# Tuning a nanobody against a clostridial helix-turn-helix protein

The surface this nanobody covers is a patch of hydrophobic side chains from helices and loops, bordered by acidic residues. It belongs to a helix-turn-helix domain protein from an unclassified Clostridium. None of these binders has been made or assayed, so every structure and binding effect here is a prediction.

Target sequence: MQYGLKIKLKRIEKGYTQKKLAQELSVTVSTIQNYEAEKREPKIETMKKLSKILGISVQDLFFSDEE

Starting nanobody: QVQLQESGGGLVQAGGSLRLSCAASGNISSLFGVGWYRQAPGKERELVASIYRTGSTWYADSVKGRFTISRDNAKNTVYLQMNSLKPEDTAVYYCAAKPRTTPEQLYRPGAGRLYWGQGTQVTVSS

Here is the predicted structure of the unmutated complex.
Amino acid sequence: MQYGLKIKLKRIEKGYTQKKLAQELSVTVSTIQNYEAEKREPKIETMKKLSKILGISVQDLFFSDEE
Amino acid sequence: QVQLQESGGGLVQAGGSLRLSCAASGNISSLFGVGWYRQAPGKERELVASIYRTGSTWYADSVKGRFTISRDNAKNTVYLQMNSLKPEDTAVYYCAAKPRTTPEQLYRPGAGRLYWGQGTQVTVSS
């Protein structure tokens, strides 16, 4: 499962630190670290916010059939 | 490896209802998520609804308010209740499962790939 890597790569592409992304989502830095490591799964409201901030659809970020 | 079997498709008049079922091998509560795709003739496959291990749900705008995705962990089954059906809902409907991966598998080729059912035809007549 690669949504954690997609979050990390899109965050870096946008020039966000984990701290800045955490501030935008109103979560802790530890929570962002856990999303990127796939140790914690975001709820739908957080998925929607990530989609908007990172410029990638919920489908492409979380439920795609990518090779 | 997860195996999926869809059922519940058929012919229905516009305004009618159908309930699709997706029976999974293994424990569906351990998957990252399960979703329903559809593919109409000449169109690309599109995700219409998904349900995640957290219990959260997502719906495409074209079906929001008419379709409801749910799961029954005891039966290892995910359902798509389709109400107020329209001719444009005519498609083959596919169940798809997204497994969870361990941190060691995050970078392996094919990690996070979907497992697909065989599909079930839904035809909505006017």

Residues are numbered sequentially along each chain, not by an antibody scheme. At the outset, binder Tyr37, Leu47, Tyr52, Lys98 and Leu114 surround target Phe63, while the binder's CDR2 loop lies along target Ile44. Each candidate mutates the current lead, initially this starting design, and is compared with it.

## 1. Tyr52 to Leu

Binder Tyr52, in CDR2, rests against target Met47 and Phe63. With Leu here, predicted binding is reduced. Leu keeps those partners and adds target Ile44, but the neighbors shift, and binder Ser56 loses its hydrogen bond to the Ile44 backbone. The aromatic ring may help hold the surrounding interface in place.

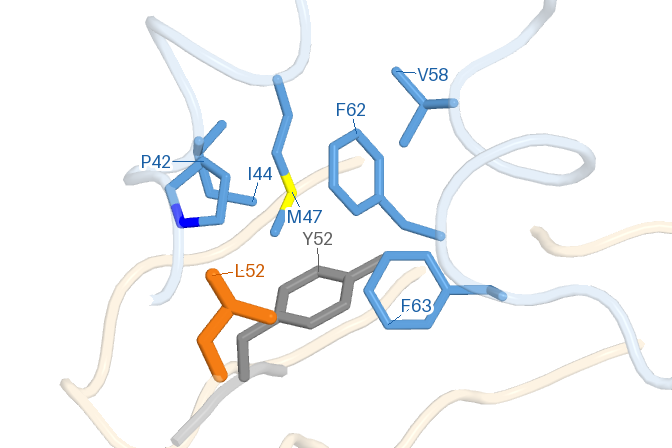
Tyr52 to Leu near target Ile44, Met47 and Phe63, with the old side chain gray, the new one orange and target residues blue. Throughout, dashed lines are the polar contacts of just the one model drawn; the description keeps to bonds found in a majority of the models.

## 2. Val34 to Ala

In CDR1, binder Val34 only grazes target Phe63. Trimming it to Ala leaves predicted binding essentially unchanged, and Val stays. Ala is just as peripheral, while binder Ala96 now meets Phe63. Valine's extra methyl groups seem to contribute little.

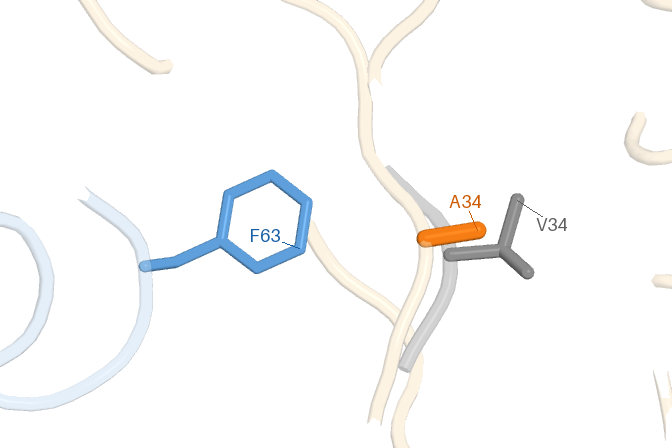
Val34 to Ala beside target Phe63.

## 3. Ser56 to Asn

Binder Ser56, in CDR2, sits against target Ile44 and hydrogen bonds to its backbone. Asn is expected to hurt. It keeps the contact but loses the bond, probably because its longer side chain cannot put a polar group where the short hydroxyl fits.

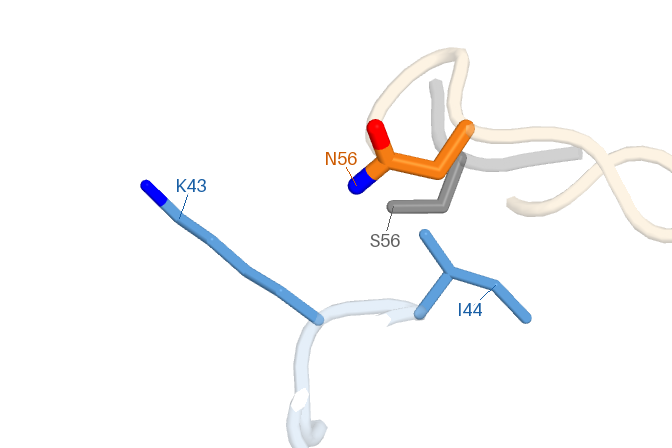
Ser56 to Asn with target Lys43 and Ile44.

## 4. Pro109 to Gly and Ala111 to Ser

Both binder positions are in CDR3, where Pro109 has no lasting target contact and Ala111 brushes target Gln2. Predicted binding is improved, and the pair enters the current lead.

Ser111 lies against Gln2 and hydrogen bonds to the target's Met1 backbone, Gly109 skims Gln2, and binder Arg113 gains a bond to the target's Asp65 backbone. Removing proline's rigid ring may let the loop settle, but neither mutation can be credited alone.

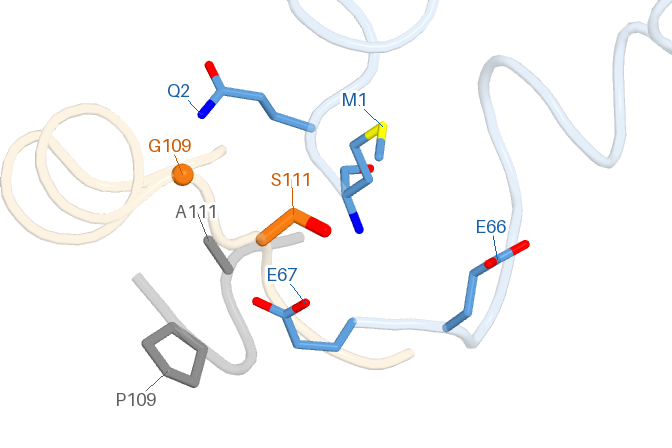
Pro109 to Gly and Ala111 to Ser near target Met1, Gln2, Glu66 and Glu67.

## 5. Val34 to Trp and Lys98 to Tyr

Binder Val34 is at the fringe of target Phe63. Binder Lys98, in CDR3, leans on that ring and hydrogen bonds to the target's Ser64 backbone. With both replaced, predicted binding is sharply reduced. The model cannot place this binder reliably, so its contacts are unknown. Two bulky rings may overcrowd Phe63, though either mutation could be responsible.

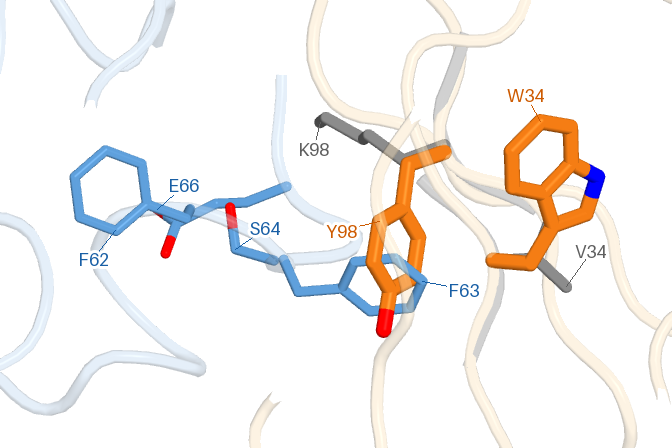
Val34 to Trp and Lys98 to Tyr, laid onto the earlier design's pose, near target Phe62, Phe63 and Ser64.

## 6. Ser111 to Gly

Binder Ser111 contacts target Gln2 and bonds to the Met1 backbone. Removing its side chain is expected to help, making this candidate the current lead.

Gly only brushes those residues. Elsewhere, binder Ala96 meets target Phe63, binder Lys98 moves its hydrogen bond from the target's Ser64 backbone to that of Phe62, and binder Arg113 loses its hold on target Asp65. Glycine's small size and backbone freedom may seat CDR3 better, outweighing the lost bonds.

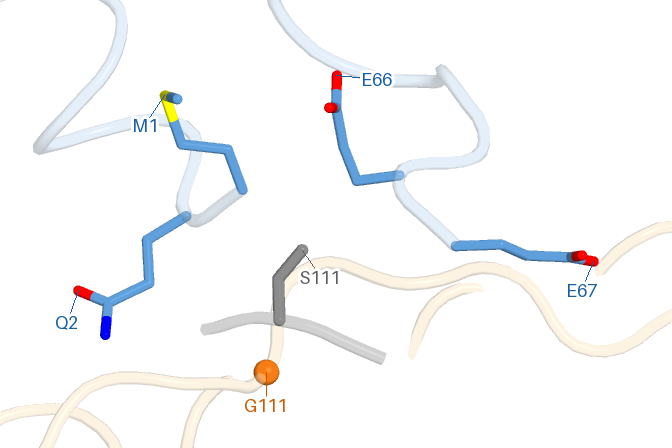
Ser111 to Gly near target Met1, Gln2, Glu66 and Glu67.

## 7. Trp58 to Gly

Binder Trp58, in CDR2, covers target Ile44 and Val58. Predicted binding is reduced with Gly, which hardly reaches Ile44 and loses Val58 altogether. Deleting the indole ring probably leaves this hydrophobic patch uncovered.

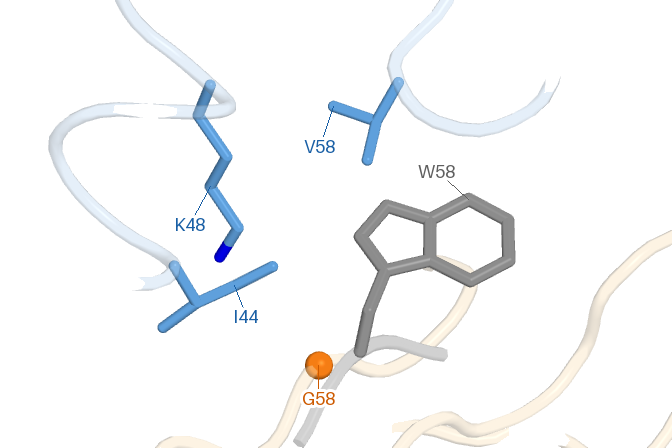
Trp58 to Gly with target Ile44, Lys48 and Val58.

## 8. Trp58 to Ile

The same binder Trp, lying over target Ile44 and Val58, now becomes Ile. This too is expected to hurt. Ile touches both residues, and binder Tyr37 gains a hydrogen bond to target Gln59, so the contacts alone do not explain the drop. A broad, flat ring may cover the patch more fully than a branched chain.

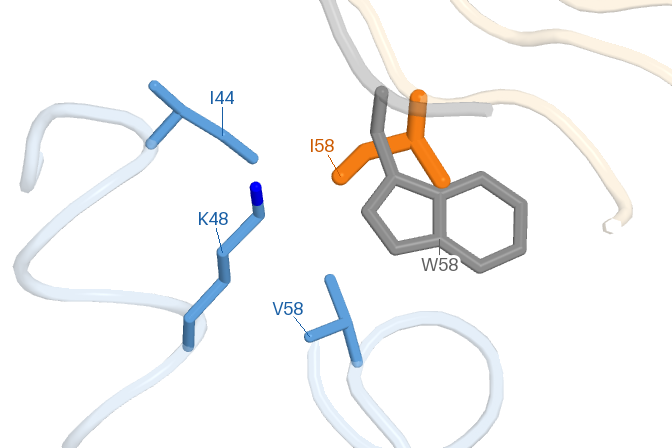
Trp58 to Ile with target Ile44, Lys48 and Val58.

## 9. Thr101 to Ser

Binder Thr101, in CDR3, touches target Gln2 and hydrogen bonds to target Glu38. With Ser, predicted binding is about the same, so Thr is kept. The Glu38 bond survives while the Gln2 contact goes, suggesting that the methyl group is dispensable. Elsewhere, binder Arg113 gains a salt bridge to target Asp65 as binder Lys98 loses its bond to target Phe62.

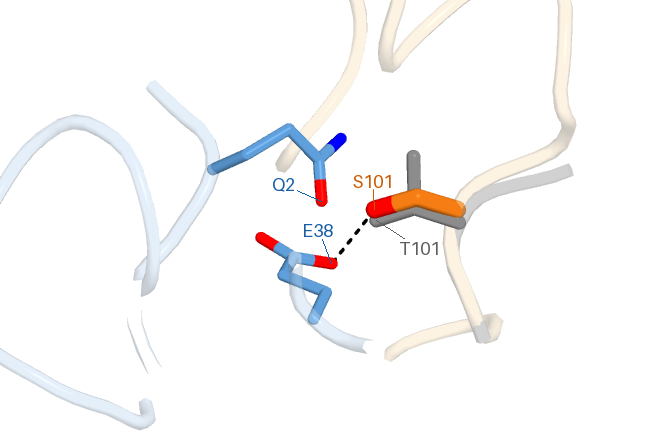
Thr101 to Ser with target Gln2 and Glu38.

## 10. Gly111 to Leu

Binder Gly111 makes only glancing contact with target Met1 and Gln2. Substituting Leu is expected to hurt badly. It presses against target Met1, Glu66 and Glu67, and binder Lys98 loses its bond to the target's Phe62 backbone. A bulky, greasy side chain probably suits this acidic spot poorly and may displace the loop.

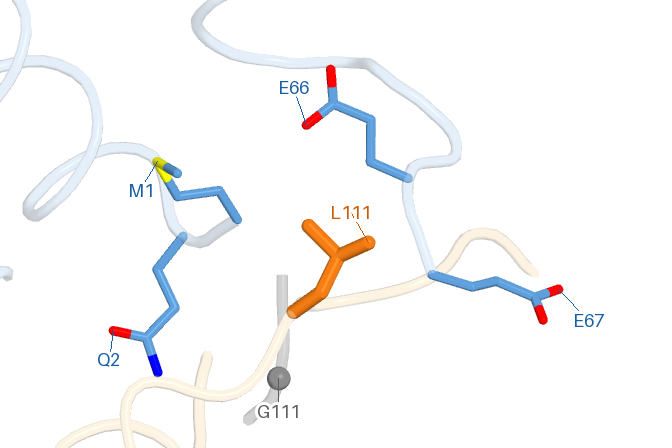
Gly111 to Leu among target Met1, Gln2, Glu66 and Glu67.

## 11. Thr54 to Asn

Binder Thr54, in CDR2, is only just within reach of target Glu41. Asn improves predicted binding and joins the current lead. It hydrogen bonds to the backbone of target Glu41 and Pro42, with no other contacts disturbed. The amide apparently reaches exposed backbone in this target loop that the shorter Thr cannot.

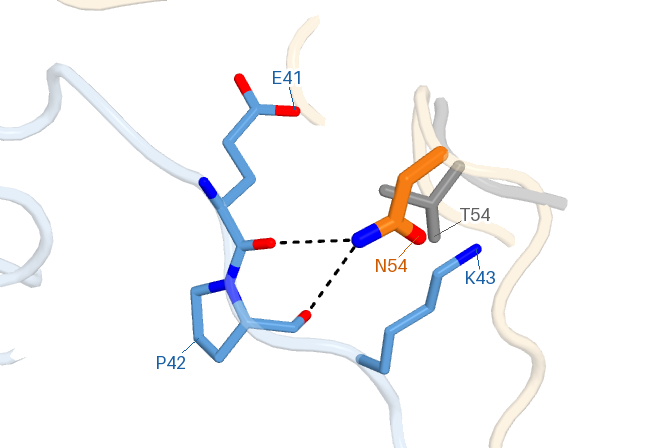
Thr54 to Asn beside target Glu41, Pro42 and Lys43.

## 12. Gly111 to Ser

Binder Gly111, still skimming target Met1 and Gln2, returns to Ser with Asn54 now in place. Predicted binding is reduced. Ser contacts Gln2 and bonds to the target's Glu66 backbone, while binder Lys98 switches from the target's Phe62 backbone back to Ser64. This mirrors candidate 6 and suggests that even a small side chain alters how CDR3 sits.

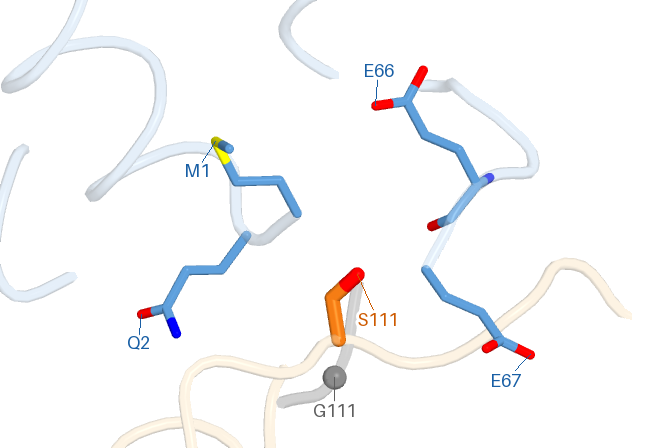
Gly111 to Ser near target Met1, Gln2, Glu66 and Glu67.

## 13. Ser56 to Tyr

Binder Ser56, with its hydrogen bond to the target's Ile44 backbone, is replaced by Tyr. The mutation is expected to hurt.

The ring spreads across target Ile44, Met47, Lys48 and Val58, but the bond is gone. Binder Trp58 shifts from Ile44 toward target Gln59, and binder Asn54 and Tyr37 lose their bonds to the backbone of target Glu41 and Phe63, respectively. Tyr seems to win its contacts at its neighbors' expense.

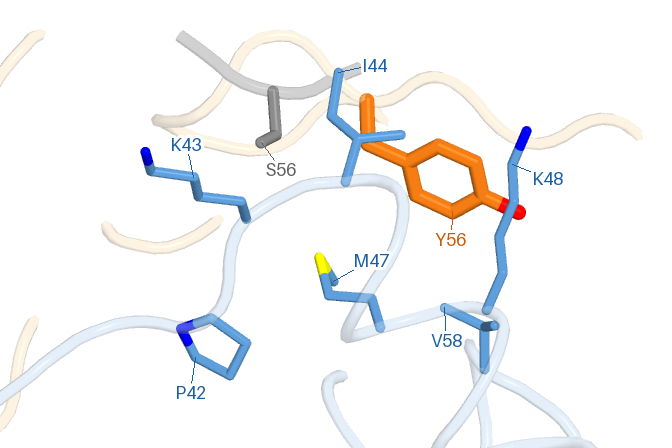
Ser56 to Tyr with target Ile44, Met47, Lys48 and Val58.

## 14. Glu104 to Arg

Binder Glu104, in CDR3, has no persistent contact with the target. Reversing its charge leaves predicted binding roughly unchanged, and Glu remains. Arg finds no steady partner either, so the position is probably too far from the target for its charge to matter much.

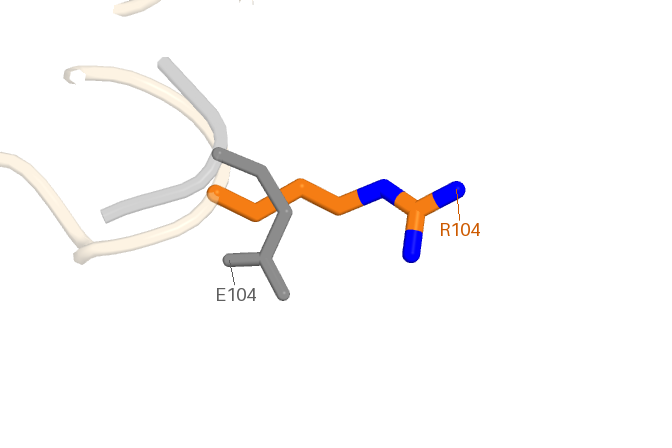
Glu104 to Arg, with no target residue close enough to draw.

## 15. Ser56 to Tyr and Gly111 to Ser

This candidate alters both binder Ser56, bonded to the target's Ile44 backbone, and binder Gly111, close to target Met1 and Gln2. Predicted binding is greatly reduced.

Tyr56 again covers the target's Ile44 patch without the hydrogen bond, and binder Trp58 now loses both Ile44 and Val58. Ser111 makes a backbone-to-backbone bond with Met1. Each mutation is unfavorable alone, and their costs appear to accumulate.

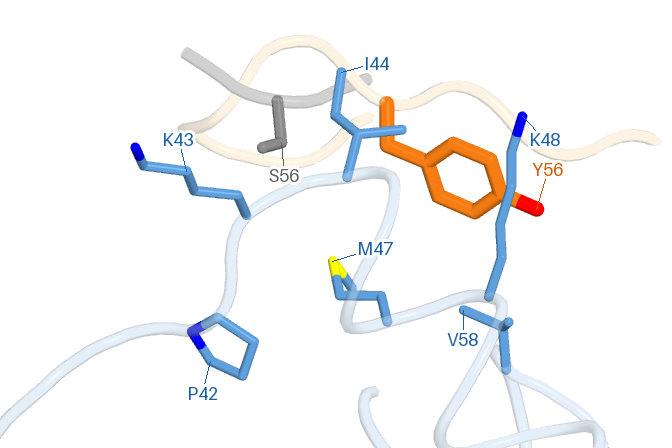
Ser56 to Tyr in the double mutant, with target Ile44, Met47, Lys48 and Val58.

## 16. Tyr52 to Leu and Trp58 to Tyr

In the current lead, binder Tyr52 rests on target Met47, and binder Trp58 on target Ile44 and Val58. Together, these mutations are expected to hurt.

Leu52 touches target Ile44, Met47 and Phe63, and Tyr58 keeps Trp's partners while adding target Lys48. However, binder Asn54 loses its bond to target Glu41 and, as in candidate 1, binder Phe32 and Tyr37 stop packing against target Phe62 and Phe63, respectively. Leu52 could account for the drop, leaving the effect of Tyr58 unresolved.

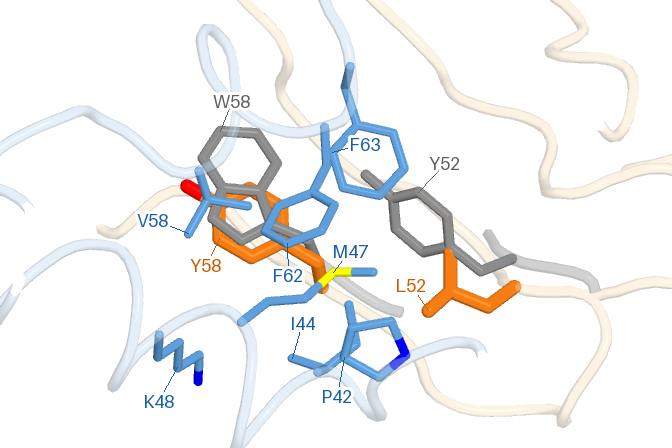
Tyr52 to Leu and Trp58 to Tyr around target Ile44, Met47, Val58 and Phe63.

## The resulting design

The best design overall is candidate 11, which differs from the start by Thr54 to Asn, Pro109 to Gly and Ala111 to Gly. Its predicted binding is greatly improved over the starting nanobody, and its interface is modelled with confidence.

Final nanobody: QVQLQESGGGLVQAGGSLRLSCAASGNISSLFGVGWYRQAPGKERELVASIYRNGSTWYADSVKGRFTISRDNAKNTVYLQMNSLKPEDTAVYYCAAKPRTTPEQLYRGGGGRLYWGQGTQVTVSS

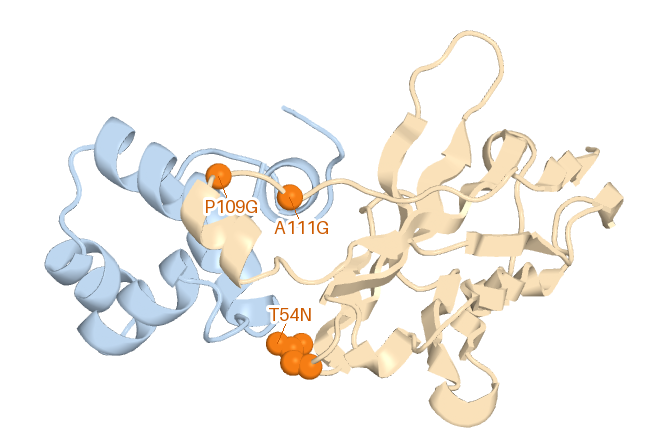
The final complex, with the target pale blue, the binder pale orange and side chains that differ from the start as orange spheres.

## What this target wants

The predictions favor a snug hydrophobic surround for target Phe63, supplied by binder Tyr37, Leu47, Ala96, Lys98 and Leu114. In CDR2, they favor Tyr52 against target Met47 and the broad ring of Trp58 over target Ile44 and Val58. Compact polar side chains suit the nearby target backbone: Asn54 for Glu41 and Pro42, and Ser56 for Ile44.

At the acidic rim, binder Arg53 pairs with target Glu41, a hydroxyl at binder position 101 meets target Glu38, and binder Trp116 bonds to target Asp65. Near the target's termini, the predictions favor a small, flexible stretch of CDR3, particularly Gly111.

They disfavor Ser and especially Leu at binder position 111, larger residues at 56, Leu at 52, Gly or Ile at 58, and bulky rings at 34 and 98 together. Touching more of this target is no guarantee of better predicted binding, especially when the new side chain displaces its neighbors.